Q: The target is a universal stress protein family member from Intrasporangiaceae, possibly just one domain, and the binder is a nanobody.

Target sequence: MTLYEAAAGPAQARSPLAGDVVAGLVHNGSAEAVARAAVREAVRRGCRVRFIQVLPPGLSEEDRADADRGTFRAALRALRGQSRVPCSFEVLEGEAGRILCERSRQAGILVIGRDLPDAVDHVAGYCQVHADCDVLTVAHLE

Starting nanobody: DVQLQESGGGLVQAGGSLRLSCAASGSISDIVMMGWWRQAPGKEREFVARILVGGSKRLADSVKGRFTISIDSAENTLALQMNRLKPEDTAVYYCFALGLDDYWGQGTQVTVSS

In silico complex, binder last:
């Protein structure tokens, strides 16, 4: 069992939880692009990445398990070659915009995927208006 | 490469308990999630429980309150404590680990008699 939080240790974090890069990983296919951009930001800033997956309510147990596997594999791939980047992983369920704004309250930057043209929830739009930190939106990978 | 070795399965009466273990070895430094899936005869494999690095846990609704998932990082083992077992829990239980690939154990049989 790998323990990125233990291996990354608080002694290696350049900043407290305040000022971290928060990677908002929502269930919409953007996780790899978001994870890569968040790691690049953390390297540039010399700080930790907090990977936060937000799942919509009402997913089946199998869809939740599939989301966990896909999202955290994307985070792992983004960290390849970047073993010095401290990071943590969280999963929450609910309305992604509200949750991500709350969890990024003291972050240096929130990284999220752009809203798809037909998106109903407009997570990026919500965060750009309501987050207390800078928001970086990234295009989905083709 | 990651190798997973399960143990602790067996036959138990309804209402009883079992503890499954899964030892992980090999290239385990990149594992970010471990968990348990199960498959009953004639059914599809279904999710039971998983734990992330950092300790976040999720359990299937059908086992919440009865099963507990934990990890012993000193021994590199994953555990599933199964209490108040029901005949419906009868299945082959597979250990799963997520790294750059999906890794599965060989499965261990759990049989709950009425």
């Amino acid at each position: 069992m790998t323990l990125y939080e233990a291996a990354a240790g608080p002694a290696q974090a350049r900043s407290p939880l305040a000022g971290d890069v928060v990677a908002g990983l929502v269930h919409n296919g953007s996780a790899e692009a978001v994870a890569r951009a968040a790691v690049r930001e953390a390297v540039r800033r010399g700080c930790r990445v907090r990977f936060i997956q937000v799942l919509p309510p009402g997913l089946s147990e199998e869809d939740r398990a599939d989301a966990d596997r896909g999202t955290f594999r994307a985070a792992l791939r983004a960290l390849r070659g970047q073993s010095r980047v401290p990071c943590s992983f969280e999963v929450l369920e609910g309305e992604a915009g509200r949750i991500l704004c709350e969890r990024s309250r003291q972050a240096g930057i929130l990284v999220i995927g752009r809203d798809l043209p037909d998106a109903v929830d407009h997570v990026a739009g919500y965060c750009q208006v309501h987050a207390d930190c800078d928001v970086l939106t990234v295009a989905h990978l083709e | 490469d990651v190798q997973l070795q399960e143990s602790g399965g067996g036959l138990v009466q309804a209402g009883g308990s079992l503890r499954l273990s899964c030892a992980a070895s090999g290239s385990i430094s990149d594992i970010v999630m471990m968990g348990w899936w199960r498959q009953a005869p004639g059914k599809e494999r279904e999710f039971v429980a998983r734990i992330l690095v950092g300790g976040s846990k999720r359990l299937a609704d059908s086992v919440k309150g009865r099963f507990t998932i934990s990890i012993d990082s000193a021994e590199n083992t994953l555990a599933l404590q199964m209490n108040r077992l029901k005949p419906e829990d009868t299945a082959v239980y597979y250990c799963f680990a997520l790294g750059l690939d999906d890794y599965w154990g060989q499965g261990t049989q759990v049989t709950v008699s009425s």

Where do they meet?

A: Mainly along the target's helical stretch from Glu61 to Arg77, where charged residues surround Phe72 and Leu76. The site also includes a strand carrying Phe89 and the N-terminal loop. Numbering is sequential along each chain, with no antibody scheme. All structures and effects on binding here are model predictions, not laboratory measurements. Each variant is compared with the reference, the best design so far, initially the starting nanobody.

Q: What do the nanobody substitutions V32F and L98Q do together?

A: The variant is predicted to bind much worse, with no reliable pose. In the reference, the binder's Val32 grazes target Phe72, Leu76 and Phe89, while its Leu98 lies against target Arg69, Phe72 and Arg73. Added bulk or added polarity could each disturb this hydrophobic patch.

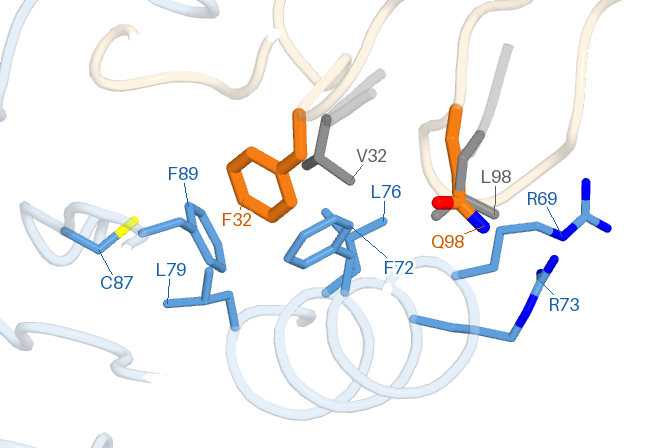
V32F and L98Q near target Phe72, Leu76 and Phe89, with old side chains gray, new ones orange and target residues blue. In every panel, a dashed line is a polar contact in that particular model; some don't hold up in repeat predictions, and the text doesn't count them.

Q: How about R58K with G99D?

A: This pair is predicted to bind far worse and cannot be placed confidently. The binder's Arg58 in CDR2 forms a salt bridge with target Asp68, and lysine keeps the charge but lacks arginine's broad hydrogen-bonding tip. In CDR3, aspartate replaces a flexible glycine near target Arg73 and Leu76. Either could be responsible.

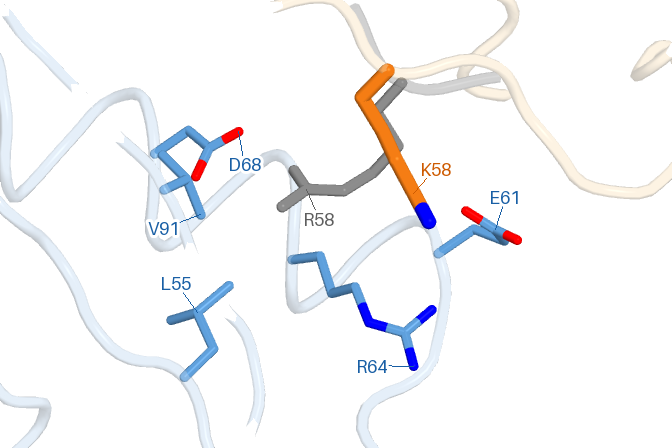
R58K with target Glu61, Arg64 and Asp68.

Q: And I31N with M33E?

A: Much worse binding is predicted, without a trustworthy pose. Both are in CDR1, where Ile31 brushes target Met1 and Thr2, and Met33 rests on target Asp68 and Arg69. A glutamate there could be repelled by Asp68, though its effect is not isolated.

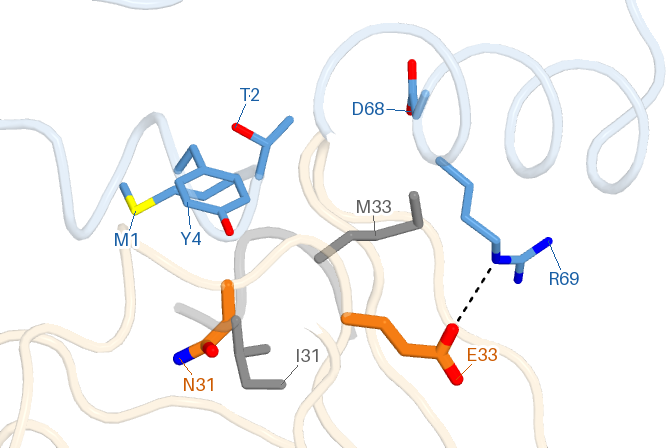
I31N and M33E with target Met1, Thr2, Asp68 and Arg69.

Q: What happens with S29T and L98E?

A: The variant is predicted to bind far worse, and its pose is uncertain. The binder's Ser29 only skims target Thr2, so the larger change appears to be swapping its Leu98 for a charge beside target Phe72. Both polar replacements at 98 accompany steep losses, suggesting a need for hydrophobic packing, but neither comes alone.

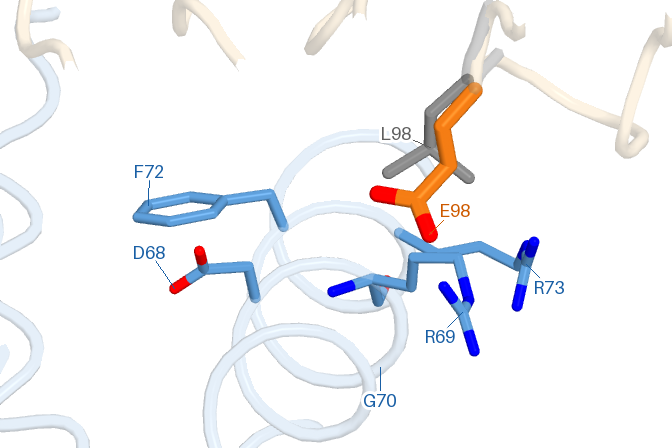
L98E overlaid on the reference's pose, with target Arg69, Phe72 and Arg73.

Q: What does D30G do?

A: It is predicted to bind better and becomes the reference. In CDR1, Asp30 grazes target Thr2 and Leu76, and Gly30 just as lightly meets Tyr4 and Leu76. The gains are elsewhere: binder Ile28 packs against target Met1, and backbone hydrogen bonds join binder Ile31 to target Tyr4 and binder Ser73 to target Met1. Glycine may let the loop settle against the target's N-terminus.

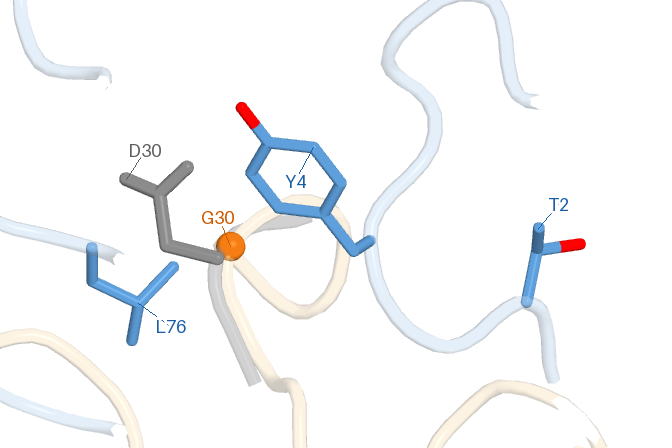
D30G with target Thr2, Tyr4 and Leu76.

Q: What about S29F with I31E?

A: The prediction is worse binding. The binder's Ser29 skims the target's N-terminal loop, and its Ile31 packs against Leu3 and bonds to the Tyr4 backbone. Neither replacement keeps a steady contact. Binder Ile28 and Met34 also lose their N-terminal packing, which new contacts with target Phe72 and Arg73 apparently cannot offset.

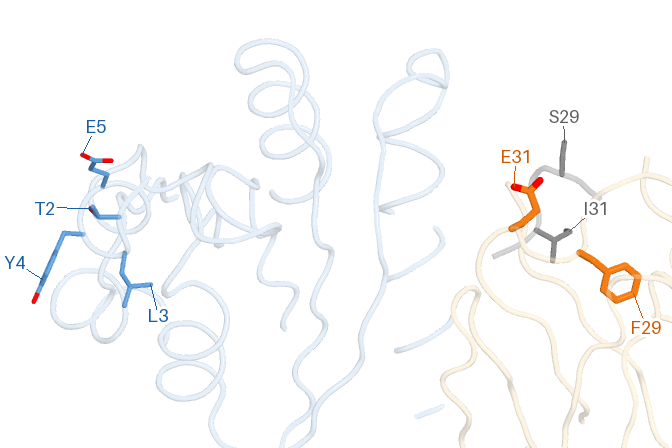
S29F and I31E beside target Thr2, Leu3, Tyr4 and Glu5.

Q: How does R58Q with L100Q fare?

A: It is predicted to bind much worse. The binder's Gln58 loses the salt bridge to target Asp68. In CDR3, Leu100 packs against target Leu76, Arg77 and Arg80 and hydrogen-bonds through its backbone to Arg73, whereas Gln100 merely brushes Arg80. The backbone bond from binder Ser73 to target Met1 also goes. The substitutions' shares cannot be separated.

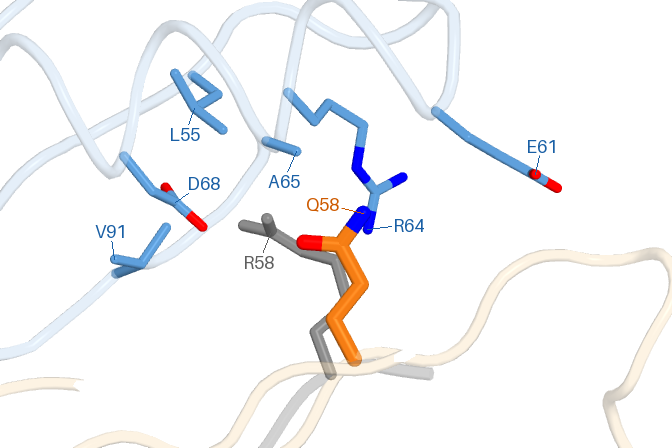
R58Q with target Arg64 and Asp68.

Q: And I28T alone?

A: Predicted binding is about the same, so the reference stays. The binder's Ile28 packs against target Met1, while the smaller, polar threonine only grazes Thr2. Binder Ser73 loses its backbone bond to Met1 too, so these contacts seem dispensable here.

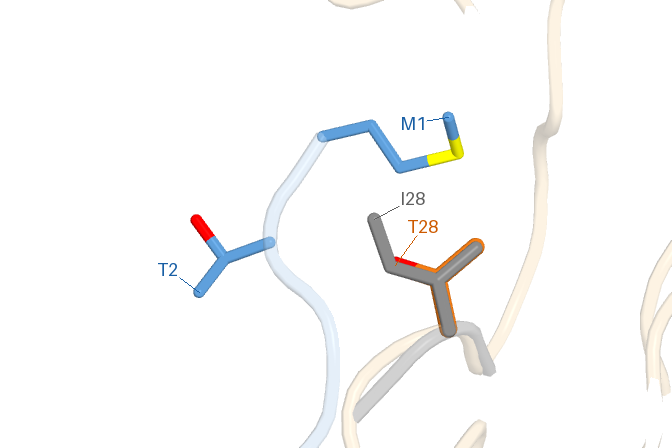
I28T with target Met1 and Thr2.

Q: What does G99E do?

A: It is predicted to bind about as well, and is not kept. The binder's Gly99 has a backbone hydrogen bond to target Arg73, whereas Glu99 just brushes Leu76 and forms no salt bridge. Several contacts with target Met1 and Tyr4 also vanish. The contacts do not explain why the outcome holds level.

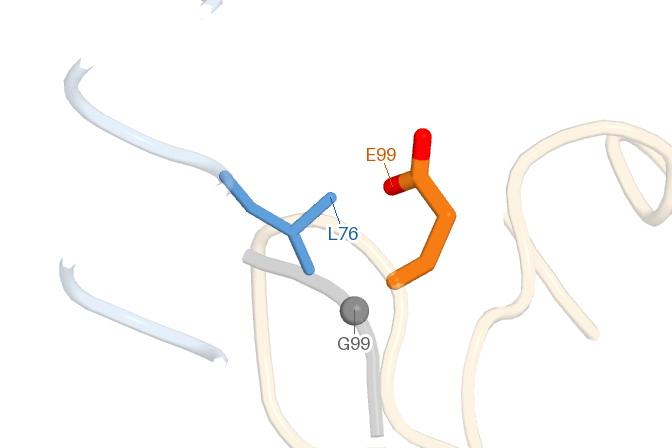
G99E beside target Leu76.

Q: How about G30S with G99P?

A: Far worse binding is predicted, and no dependable pose emerges. The binder gives up a glycine near target Tyr4 and another that bonds to target Arg73. Proline restricts the backbone and has no amide hydrogen to donate, so it may distort CDR3, but the serine could matter too.

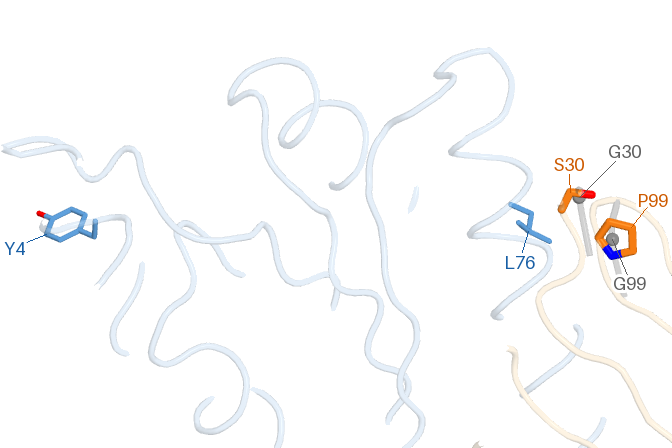
G30S and G99P with target Tyr4 and Leu76.

Q: What comes of V53I with D102G?

A: The variant is predicted to bind much worse, with its placement unresolved. Val53 in CDR2 fits against target Leu3, Tyr4 and Phe89, and Asp102 in CDR3 forms salt bridges with target Arg69 and Arg73. Glycine cannot make those bridges, and isoleucine may fit differently, but neither explanation is isolated.

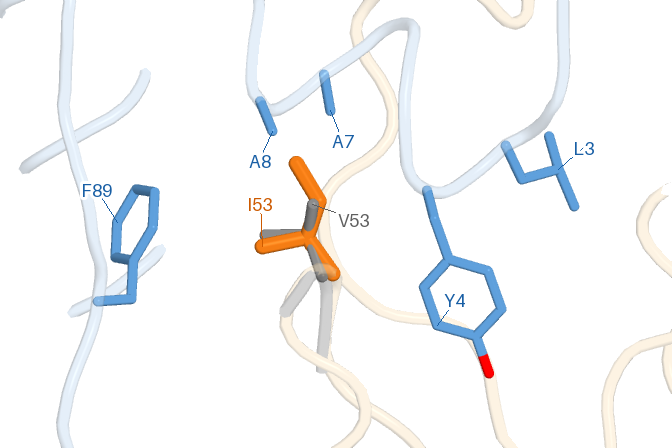
V53I with target Leu3, Tyr4 and Phe89.

Q: And G30L?

A: This one is predicted to bind worse. Unlike the glycine, binder Leu30 packs against target Leu76. However, binder Ile28 leaves target Met1, and the backbone bonds from binder Ile31 to target Tyr4 and binder Leu100 to target Arg73 disappear. As with aspartate, a side chain here seems to hinder the loop's fit.

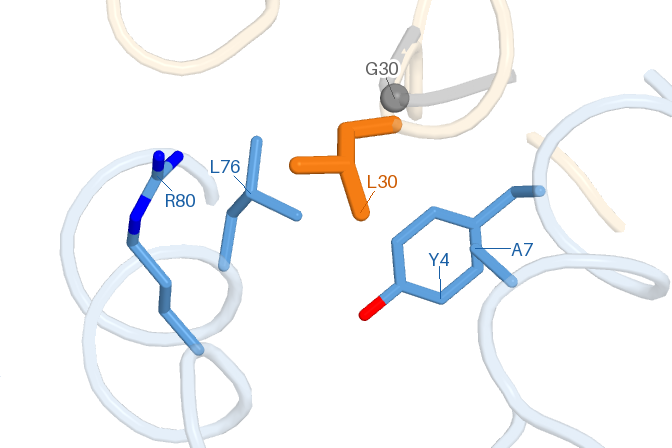
G30L with target Tyr4, Leu76 and Arg80.

Q: What does V53Q do?

A: Better binding is predicted, and it joins D30G in the reference. The binder's Gln53 packs against the same target residues as valine, Leu3, Tyr4 and Phe89, while binder Ser73 gains packing with target Met1. The longer side chain may fit more comfortably, though such similar contacts explain little.

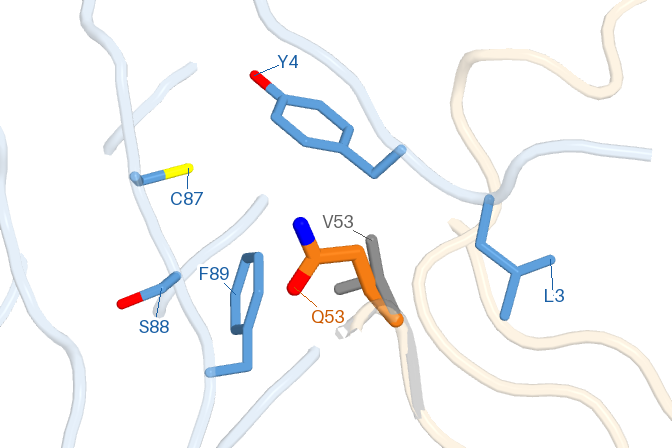
V53Q with target Leu3, Tyr4, Cys87 and Phe89.

Q: What about G99S?

A: It is predicted to bind worse. In this reference, binder Gly99 lightly touches target Arg73 and Leu76, and serine keeps only Leu76. Contacts from binder Ile28, Ile31 and Met34 to the target's N-terminus are lost, although framework Asp61 and Ile71 gain some packing. Since the larger glutamate is tolerated in the previous reference, simple crowding is an unlikely explanation.

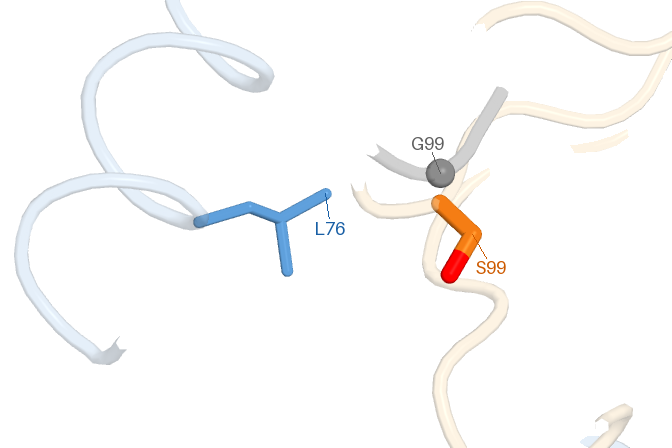
G99S beside target Leu76.

Q: How do L52I and S56Q fare together?

A: The variant is predicted to bind better, and both carry into the reference. In CDR2, Ile52 keeps leucine's packing against target Phe72 and adds Phe89. Binder Ser56 has no steady contact, but Gln56 packs against target Val91 and hydrogen-bonds to its backbone. Binder Gln53 now bonds to the backbone of target Cys87 and Phe89, and binder Phe47 meets target Glu61. Glutamine amides suit exposed strand backbone, though neither substitution can take sole credit.

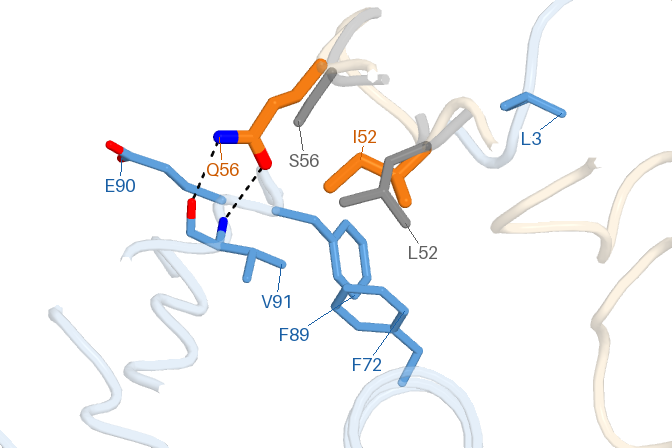
L52I and S56Q with target Phe72, Phe89 and Val91.

Q: And D102R?

A: Little change in binding is predicted, so the reference stands. The binder's Asp102 bridges to target Arg73, whereas Arg102 lies against the like-charged Arg69. The pose shifts: binder Arg50 loses its bridge to target Asp68 and binder Ile31 its bond to target Tyr4, while binder Ala24 and Ile28 gain packing on the target's N-terminus. Those gains may compensate.

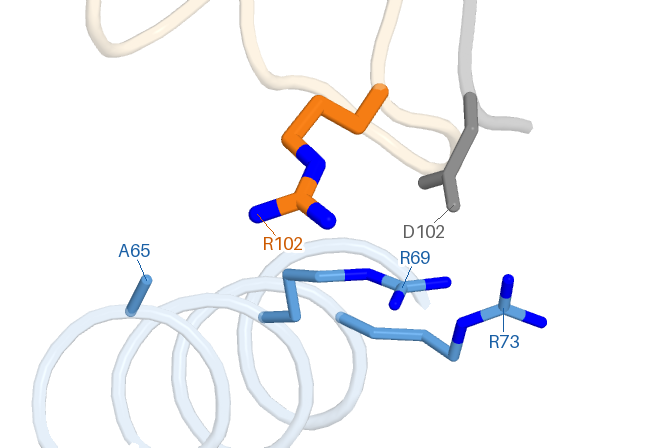
D102R with target Arg69 and Arg73.

Q: Which design is best overall?

A: The one carrying D30G, L52I, V53Q and S56Q. It is predicted to bind far better than the start, with a confidently modelled interface.

Its sequence: DVQLQESGGGLVQAGGSLRLSCAASGSISGIVMMGWWRQAPGKEREFVARIIQGGQKRLADSVKGRFTISIDSAENTLALQMNRLKPEDTAVYYCFALGLDDYWGQGTQVTVSS

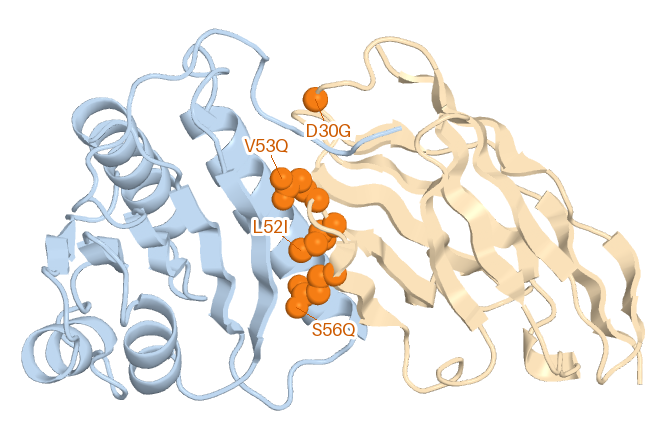
The final complex, with the target pale blue, the binder pale orange and side chains that differ from the start as orange spheres.

Q: What does this target want from a binder?

A: The predictions favor hydrophobic cover over target Phe72, Leu76 and Phe89, supplied by the binder's Val32, Met33, Ile52, Leu98 and Leu100. Around that core, binder Arg50 and Arg58 pair with target Asp68. Binder Asp102 pairs with target Arg73, although that bridge appears replaceable.

They also favor reaching the target's backbone, with binder glutamines at 53 and 56 along the strand from Cys87 to Val91. Glycine at binder position 30 seems to help its Ile31 and Ser73 bond to the target's N-terminus.

The predictions argue against leucine or aspartate at binder position 30 and serine at 99. With less certainty, because the evidence comes from paired substitutions, they also disfavor polar replacements at 31, 33, 98 and 100, extra bulk at 32, proline at 99 and giving up Arg58.